# A nanobody against a bacterial thioredoxin domain-containing protein

The surface covered by this nanobody lies mostly near the N-terminus of its target, a bacterial thioredoxin domain-containing protein. It comprises a short helix, the loops on either side and part of a neighbouring strand. All structures and effects described here come from computational prediction, not from measurement.

Target: MNRPFAAVEPLRSQIDALPGPALIEFGAPWCGYCLAAQPLLEAALAAYPNLPHVKIEDGPGRRLGRSFQVKLWPTLIFIAQGQELARLVRPTTVDEIVQALRRFPGQV

Starting nanobody: QVQLVESGGALVQPGGSLRLSCAASGFTLSKGPVRWYRQAPGKEREWVAGMFALLEIISYEDSVKGRFTISRDDARNTVYLQMNSLKPEDTAVYYCNVFLERDYWGQGTQVTVSS

Predicted complex (target, then binder):
């Protein structure tokens, strides 16, 4: 199921201050590649039910997407304790996302 | 100005429970990530749990998952750490932290778990 975008865009420093792991998805509600990625994300995240998944709308003048140098949608940022562990741009397979998820501490 | 005051630390027996409070003044807790850290004697400060209410994020360090619960009371501008099934290795000074434009720390509250 497609999650709603965050109502308020956080600062980059607030994202970096999250001590636990998180998946940050940049995109737009009308983006075809973003819609195509949703079933892939759902399948890959089934093994990570407690991993926060935050959707951030991106576009001209959006500070958070710019701070991560997002250029194409969707861009998935795998972050823990302020460190970007991996990123994916326009993933086309579940396996790509599964491999990125394995970068988090405590992976199977 | 911005202040965090931890309370609720005590001496408890193994297997016991304790609820820590972090009362905030000078800002609204929902404005940033809120975190609990602890520091045992002779050890480095370690992260325990955190929440960012605006994004509905709650996270725990592996050794406390299932035993500790972070929560908030917006009316009291307070964050809690409910600690259950306490072990001697949970003995530490517990600190509340919030990130706004920078890190703000409380003075800490001592939790001691011993028989």
């Amino acid at each position: 199921m497609n999650r709603p975008f965050a109502a308020v865009e956080p600062l980059r420093s607030q994202i970096d201050a999250l001590p636990g792991p998180a998946l940050i998805e940049f995109g737009a509600p009308w983006c075809g590649y973003c819609l195509a990625a949703q079933p892939l994300l759902e399948a890959a995240l089934a093994a990570y039910p407690n991993l926060p998944h935050v959707k951030i709308e991106d576009g001209p003048g959006r500070r958070l997407g710019r701070s991560f140098q997002v250029k194409l949608w969707p861009t998935l940022i795998f972050i823990a304790q302020g460190q970007e562990l991996a990123r994916l741009v326009r993933p086309t397979t579940v396996d790509e996302i599964v491999q990125a998820l394995r970068r988090f501490p405590g992976q199977v | 100005q911005v202040q965090l005051v931890e309370s609720g630390g005590a001496l408890v027996q193994p297997g016991g429970s304790l609820r820590l409070s972090c009362a905030a003044s000078g800002f609204t807790l929902s404005k940033g990530p809120v975190r609990w850290y602890r520091q045992a004697p002779g050890k480095e400060r370690e992260w325990v749990a955190g929440m960012f209410a605006l994004l509905e994020i709650i996270s725990y360090e592996d050794s406390v998952k299932g035993r500790f619960t972070i929560s908030r009371d917006d009316a009291r501008n307070t964050v809690y750490l409910q600690m259950n099934s306490l072990k001697p290795e949970d003995t530490a000074v517990y600190y509340c932290n919030v990130f706004l434009e920078r890190d703000y720390w409380g003075q800490g509250t001592q939790v001691t778990v011993s028989s």

Residues are numbered sequentially along each chain, without an antibody numbering scheme. Each variant is built on, and compared with, the best design so far, called the working design.

## The nonpolar patch and the helix face

The first variant combines Pro33Leu in CDR1 with Phe52Glu and Leu55Phe in CDR2. The binder's Pro33 rests on target Gln14, its Phe52 on Pro10, Gln14 and Leu18, and its Leu55 on Pro10 and Val54. Predicted binding drops steeply, and no reliable arrangement of the complex emerges. Burying a carboxylate where a phenyl ring covered nonpolar surface is probably costly, though the three substitutions cannot be judged separately.

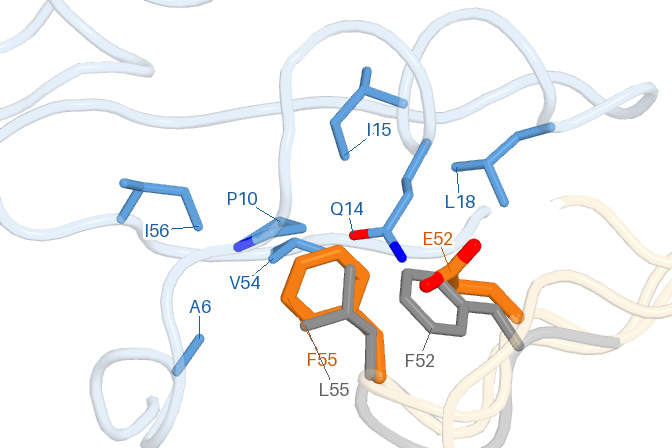
Leu55Phe and Phe52Glu laid onto the earlier design's pose near target Pro10, Gln14, Leu18 and Val54, with old side chains gray, new ones orange and target residues blue. In every panel, a dashed line is a polar contact in that particular model; only those that persist from model to model count as bonds in the text.

Pro33Trp, Arg35Met and Phe99His alter the residues facing the helix. Besides Pro33 on target Gln14, the binder's Arg35 hydrogen-bonds to the backbone of Ala17 and lies against Pro19, while its Phe99 covers Ser13 and Ala17. In simulations, this variant binds far less favorably than the working design. Its placement is uncertain, and added bulk, a lost hydrogen-bond donor or a more polar ring could each contribute.

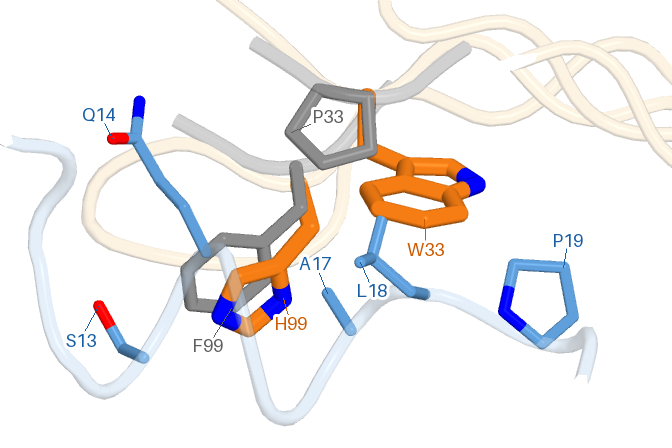
Phe99His and Pro33Trp laid onto the earlier design's pose beside target Ser13, Gln14, Ala17, Leu18 and Pro19.

## CDR1 and Arg35 along the helix

The binder's Lys31 hydrogen-bonds through its backbone to target Gln14. Lys31Asp, placed in the working design, shifts predicted binding favorably and is carried forward. Aspartate keeps the same backbone bond and adds no contact, so the contacts do not explain the gain. The charge reversal may act at longer range or influence the loop's shape.

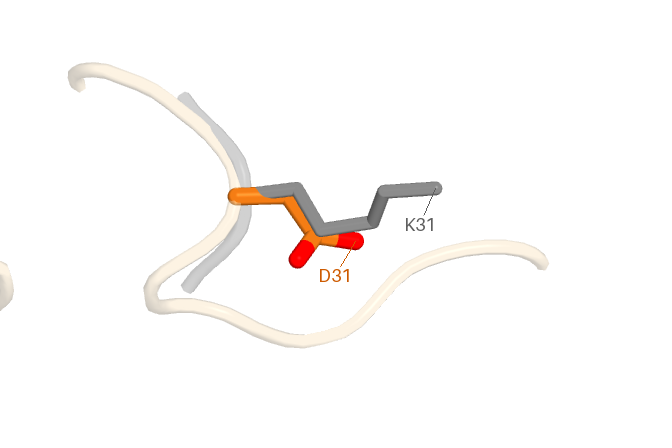
Lys31Asp, with no target residue close enough to be drawn.

Consider Arg35Tyr, which replaces the binder's link to the Ala17 backbone and Pro19 of the target. It is predicted to worsen binding greatly, and the nanobody no longer has a well-defined position. Tyrosine can donate a hydrogen bond, but its rigid ring probably cannot follow arginine's path to the backbone carbonyl.

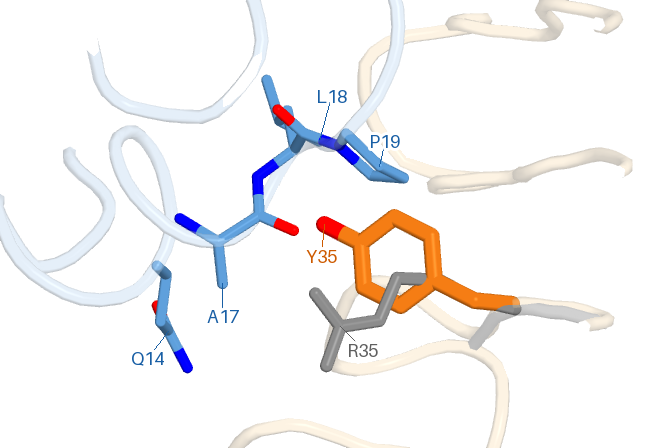
Arg35Tyr laid onto the earlier design's pose near target Gln14, Ala17, Leu18 and Pro19.

Arg35His puts a smaller ring at the same binder position, opposite target Ala17 and Pro19. Relative to the working design, the modelled affinity is sharply lowered, again without a dependable pose. Histidine is shorter than arginine and usually neutral. Both results suggest that this end of the helix suits a long, flexible, positively charged donor.

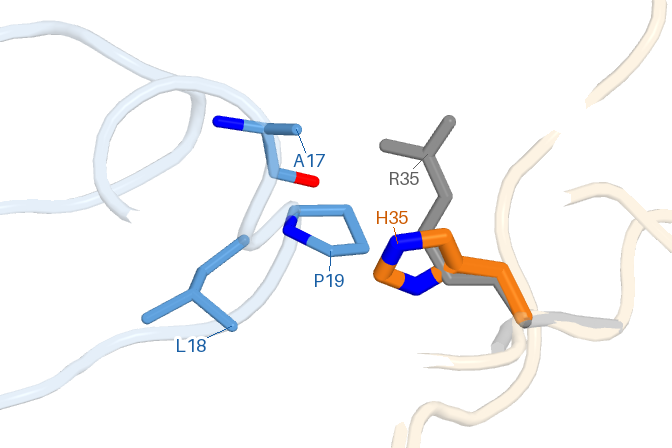
Arg35His laid onto the earlier design's pose near target Ala17, Leu18 and Pro19.

Pro33Val changes a binder residue that now touches target Gln14 and Ala17. The expected effect on affinity is beneficial, and the substitution joins the working design. Valine keeps both contacts and also reaches Leu18. Its compact, branched side chain seems to fill the space against the helix more completely than the proline ring.

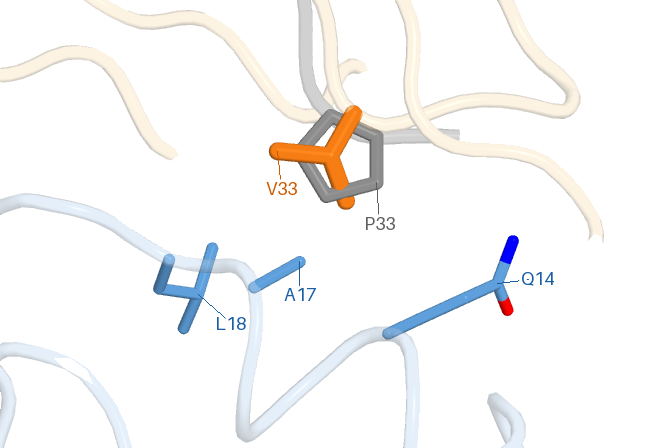
Pro33Val beside target Gln14, Ala17 and Leu18.

## The loops around target Gln14

Leu29Ile, Leu100Val and Glu101Asp are conservative substitutions in CDR1 and CDR3. The binder's Leu100 only grazes target Gln14, and the other two make no lasting contact. Predicted binding goes up, and all three are kept. The backbone of Val100 now hydrogen-bonds to Gln14, while Ile29 and Asp101 remain off the target. A small adjustment of CDR3 may explain the gain, but no single substitution can be credited.

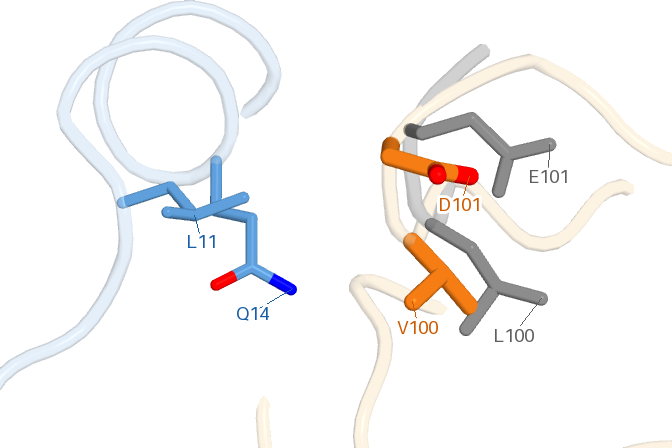
Leu100Val and Glu101Asp near target Leu11 and Gln14.

Val33Tyr, Leu54Trp and Ile57Tyr bring aromatic rings into CDR1 and CDR2. The binder's Val33 meets target Gln14, Ala17 and Leu18, its Leu54 meets Val8 and Pro10, and its Ile57 meets Leu18, Pro52 and Val54. The simulated complex is much less favorable than that of the working design, with no convincing docking geometry. The rings may be too large for spaces that aliphatic side chains already occupy.

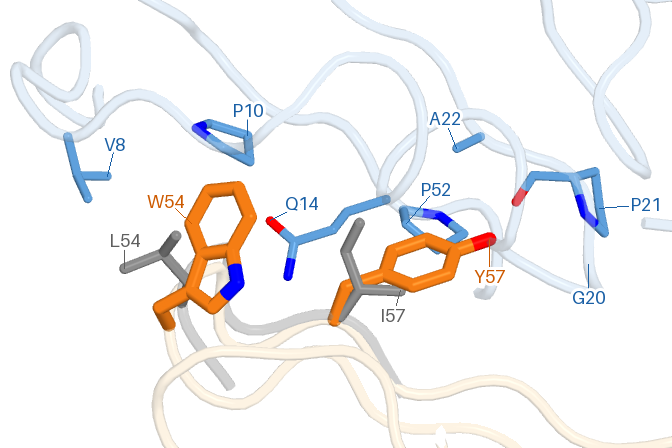
Ile57Tyr and Leu54Trp laid onto the earlier design's pose near target Val8, Pro10, Gly20 and Pro52.

Val33Tyr is next tried alone, replacing the binder's contact with target Gln14, Ala17 and Leu18. It shifts predicted binding very unfavorably and leaves the pose unresolved. Room against the helix appears sufficient for proline or valine but not for tyrosine. This substitution could account for the preceding loss by itself, so the effects of Trp54 and Tyr57 remain unknown.

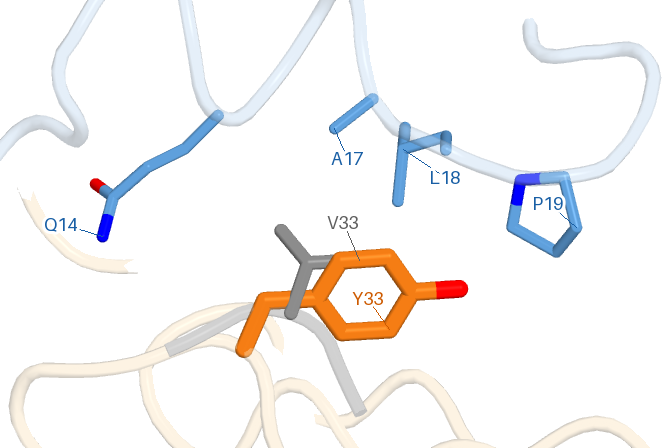
Val33Tyr near target Gln14, Ala17, Leu18 and Pro19.

## CDR3 on the helix, with CDR2 alongside

Consider Leu54Val, Ile58Asp and Phe99Met together. The binder's Leu54 lies on target Val8 and Pro10, its Ile58 brushes Pro52, and its Phe99 now spans Ser13, Gln14 and Ala17. The combination tends to worsen binding in the prediction. The shortened residue 54 loses Pro10, Asp58 has no stable contact, and Met99 gives up Ser13. Thinner packing at several sites is a plausible cause.

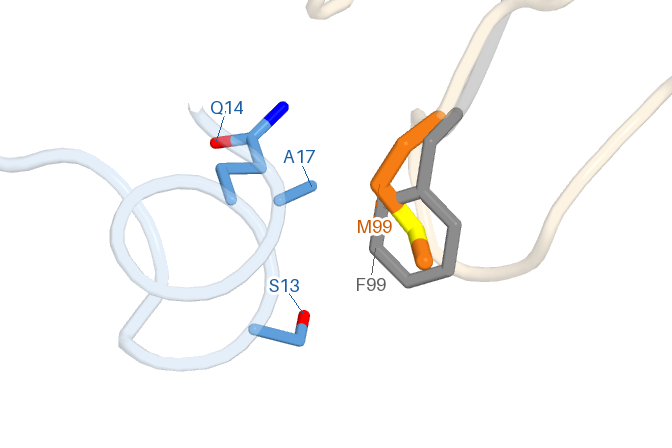
Phe99Met against target Ser13, Gln14 and Ala17.

Phe99Leu alone exchanges the binder's ring over target Ser13, Gln14 and Ala17 for a branched aliphatic group. Computed affinity is lowered relative to the working design. Leu99 contacts only Gln14, though it gains a backbone hydrogen bond to it. Elsewhere, the binder's Val33 loses Leu18, and its Arg35 loses both Pro19 and the bond to Ala17. The broad ring may therefore help seat its neighbours on the helix.

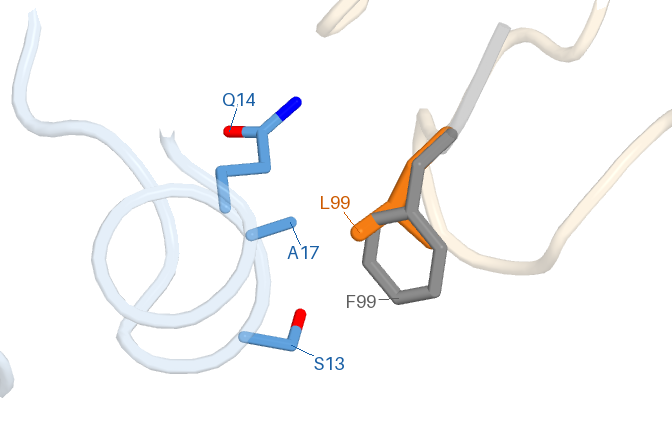
Phe99Leu against target Ser13, Gln14 and Ala17.

The same Phe99Leu is then joined by Gly50Thr and Leu54Ile, at binder positions that respectively skim target Pro19 and rest on Val8 and Pro10. Essentially no effect on affinity is expected, and the working design stands. Thr50 packs against Pro19, Ile54 retains only Val8, and Leu99 again packs on and bonds to Gln14. Val33 loses Ala17 and Leu18, and Arg35 loses its bond to Ala17. The added substitutions apparently offset the cost of leucine, perhaps through the threonine contact, although neither is tested alone.

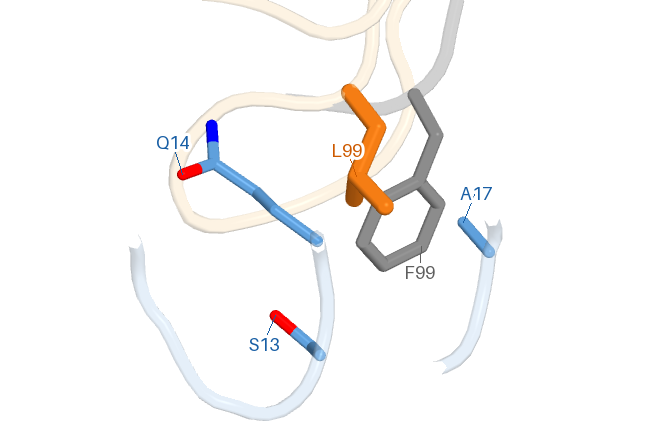
Phe99Leu, in the variant with Gly50Thr and Leu54Ile, beside target Ser13, Gln14 and Ala17.

## From the N-terminal loop back to the helix

Glu56Gly removes a CDR2 side chain that forms a salt bridge with target Arg3. Predicted binding stays about where it was, and the substitution is not adopted. Glycine makes no persistent contact, so the bridge seems to contribute little. This is common for exposed ion pairs, which compete with water.

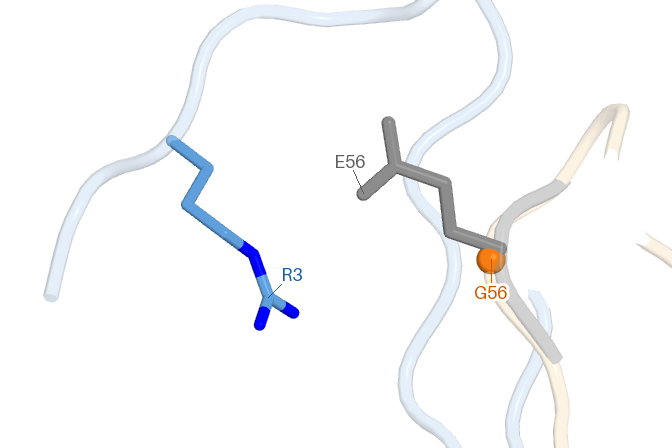
Glu56Gly near target Arg3.

Phe99Ser puts a small polar group in place of the binder's ring on target Ser13, Gln14 and Ala17. In simulations, the variant binds far less favorably than the working design. Serine scarcely reaches Gln14 and Ala17, and the interface rearranges. The binder's Arg35 trades its hydrogen bond to Ala17 for simple packing, Ile57 and Ser59 meet Pro19, and Leu54 and Leu55 leave Pro10. Serine costs more than leucine, consistent with a need for broad nonpolar cover here.

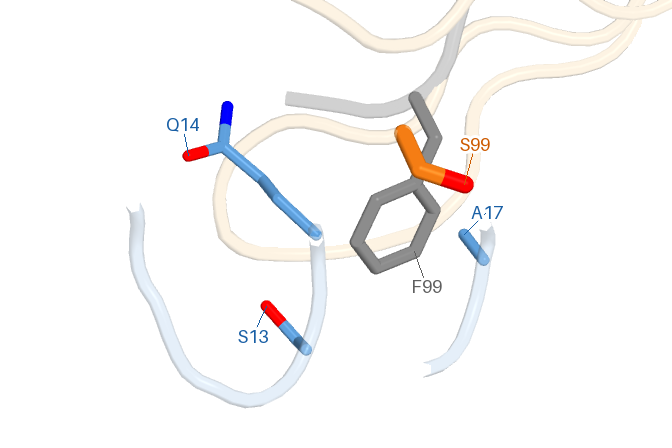
Phe99Ser beside target Ser13, Gln14 and Ala17.

The binder's Gly32 makes only glancing contact with target Gln14. Gly32Tyr, placed in the working design, shifts modelled binding strongly for the worse. The ring hardly touches Gln14 either, while the binder loses the contacts of Leu54 with Pro10, Glu56 with Arg3 and Phe99 with Gln14. Glycine may permit a backbone shape or a close approach that tyrosine disrupts.

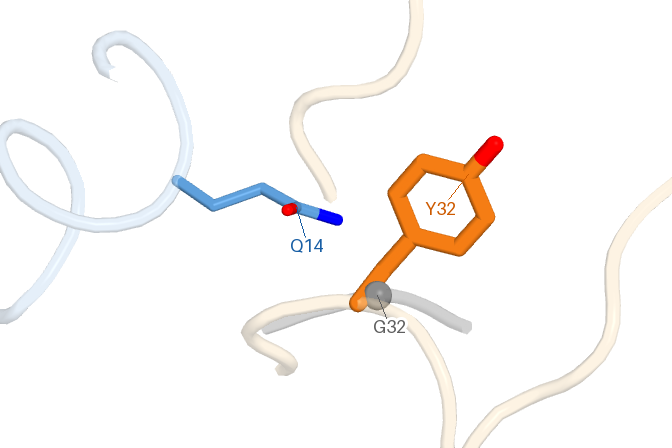
Gly32Tyr near target Gln14.

Consider Val33Ile, Leu54Pro and Leu55Val. The binder's Val33 sits on target Gln14, Ala17 and Leu18, its Leu54 on Val8 and Pro10, and its Leu55 on Pro10 and Val54. Together the substitutions are predicted to weaken binding severely, and no trustworthy pose results. Proline may distort CDR2, valine may fall short of the patch, or isoleucine may crowd the helix. The variant cannot distinguish these causes.

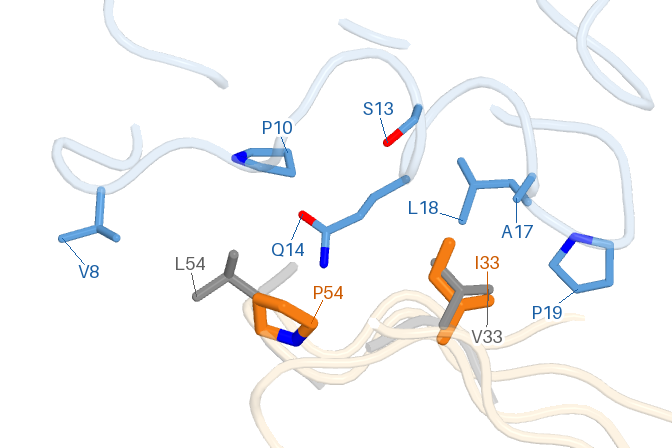
Val33Ile and Leu54Pro near target Val8, Pro10, Gln14, Ala17 and Leu18.

## The interface as a whole

The best design overall carries Leu29Ile, Lys31Asp, Pro33Val, Leu100Val and Glu101Asp. It is predicted to bind far better than the starting nanobody, with moderate confidence in the modelled interface.

Final nanobody: QVQLVESGGALVQPGGSLRLSCAASGFTISDGVVRWYRQAPGKEREWVAGMFALLEIISYEDSVKGRFTISRDDARNTVYLQMNSLKPEDTAVYYCNVFVDRDYWGQGTQVTVSS

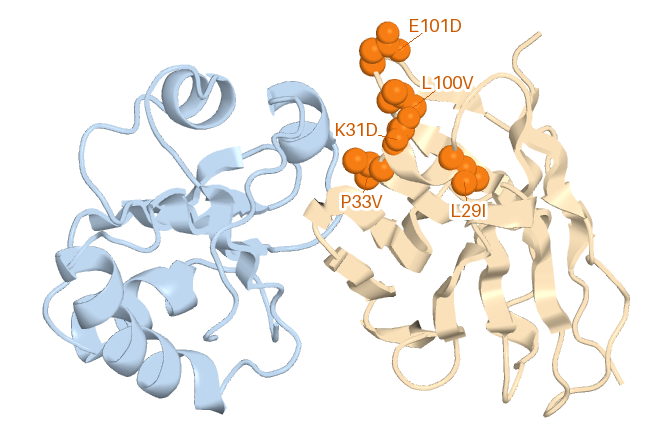
The whole final complex, with the target pale blue, the binder pale orange and side chains that differ from the start shown as orange spheres.

The predictions favor a close fit around the target's short helix. At binder position 33 they favor a compact valine against Gln14, Ala17 and Leu18. At 35 they favor arginine, reaching the Ala17 backbone and Pro19, and at 99 a phenyl ring across Ser13, Gln14 and Ala17. Target Gln14 also makes hydrogen bonds with the binder's backbone at 31 and 100, and aspartate is preferred to lysine at 31.

Beside the helix, the binder's Phe52, Leu54, Leu55 and Ile57 cover the nonpolar patch of target Val8, Pro10, Leu18, Pro52 and Val54. Keeping them hydrophobic is the cautious choice, since they are varied only in combinations. The salt bridge to target Arg3 appears dispensable. The predictions argue against tyrosine at binder positions 32 and 33, tyrosine or histidine at 35, and shrinking 99 to a small polar side chain.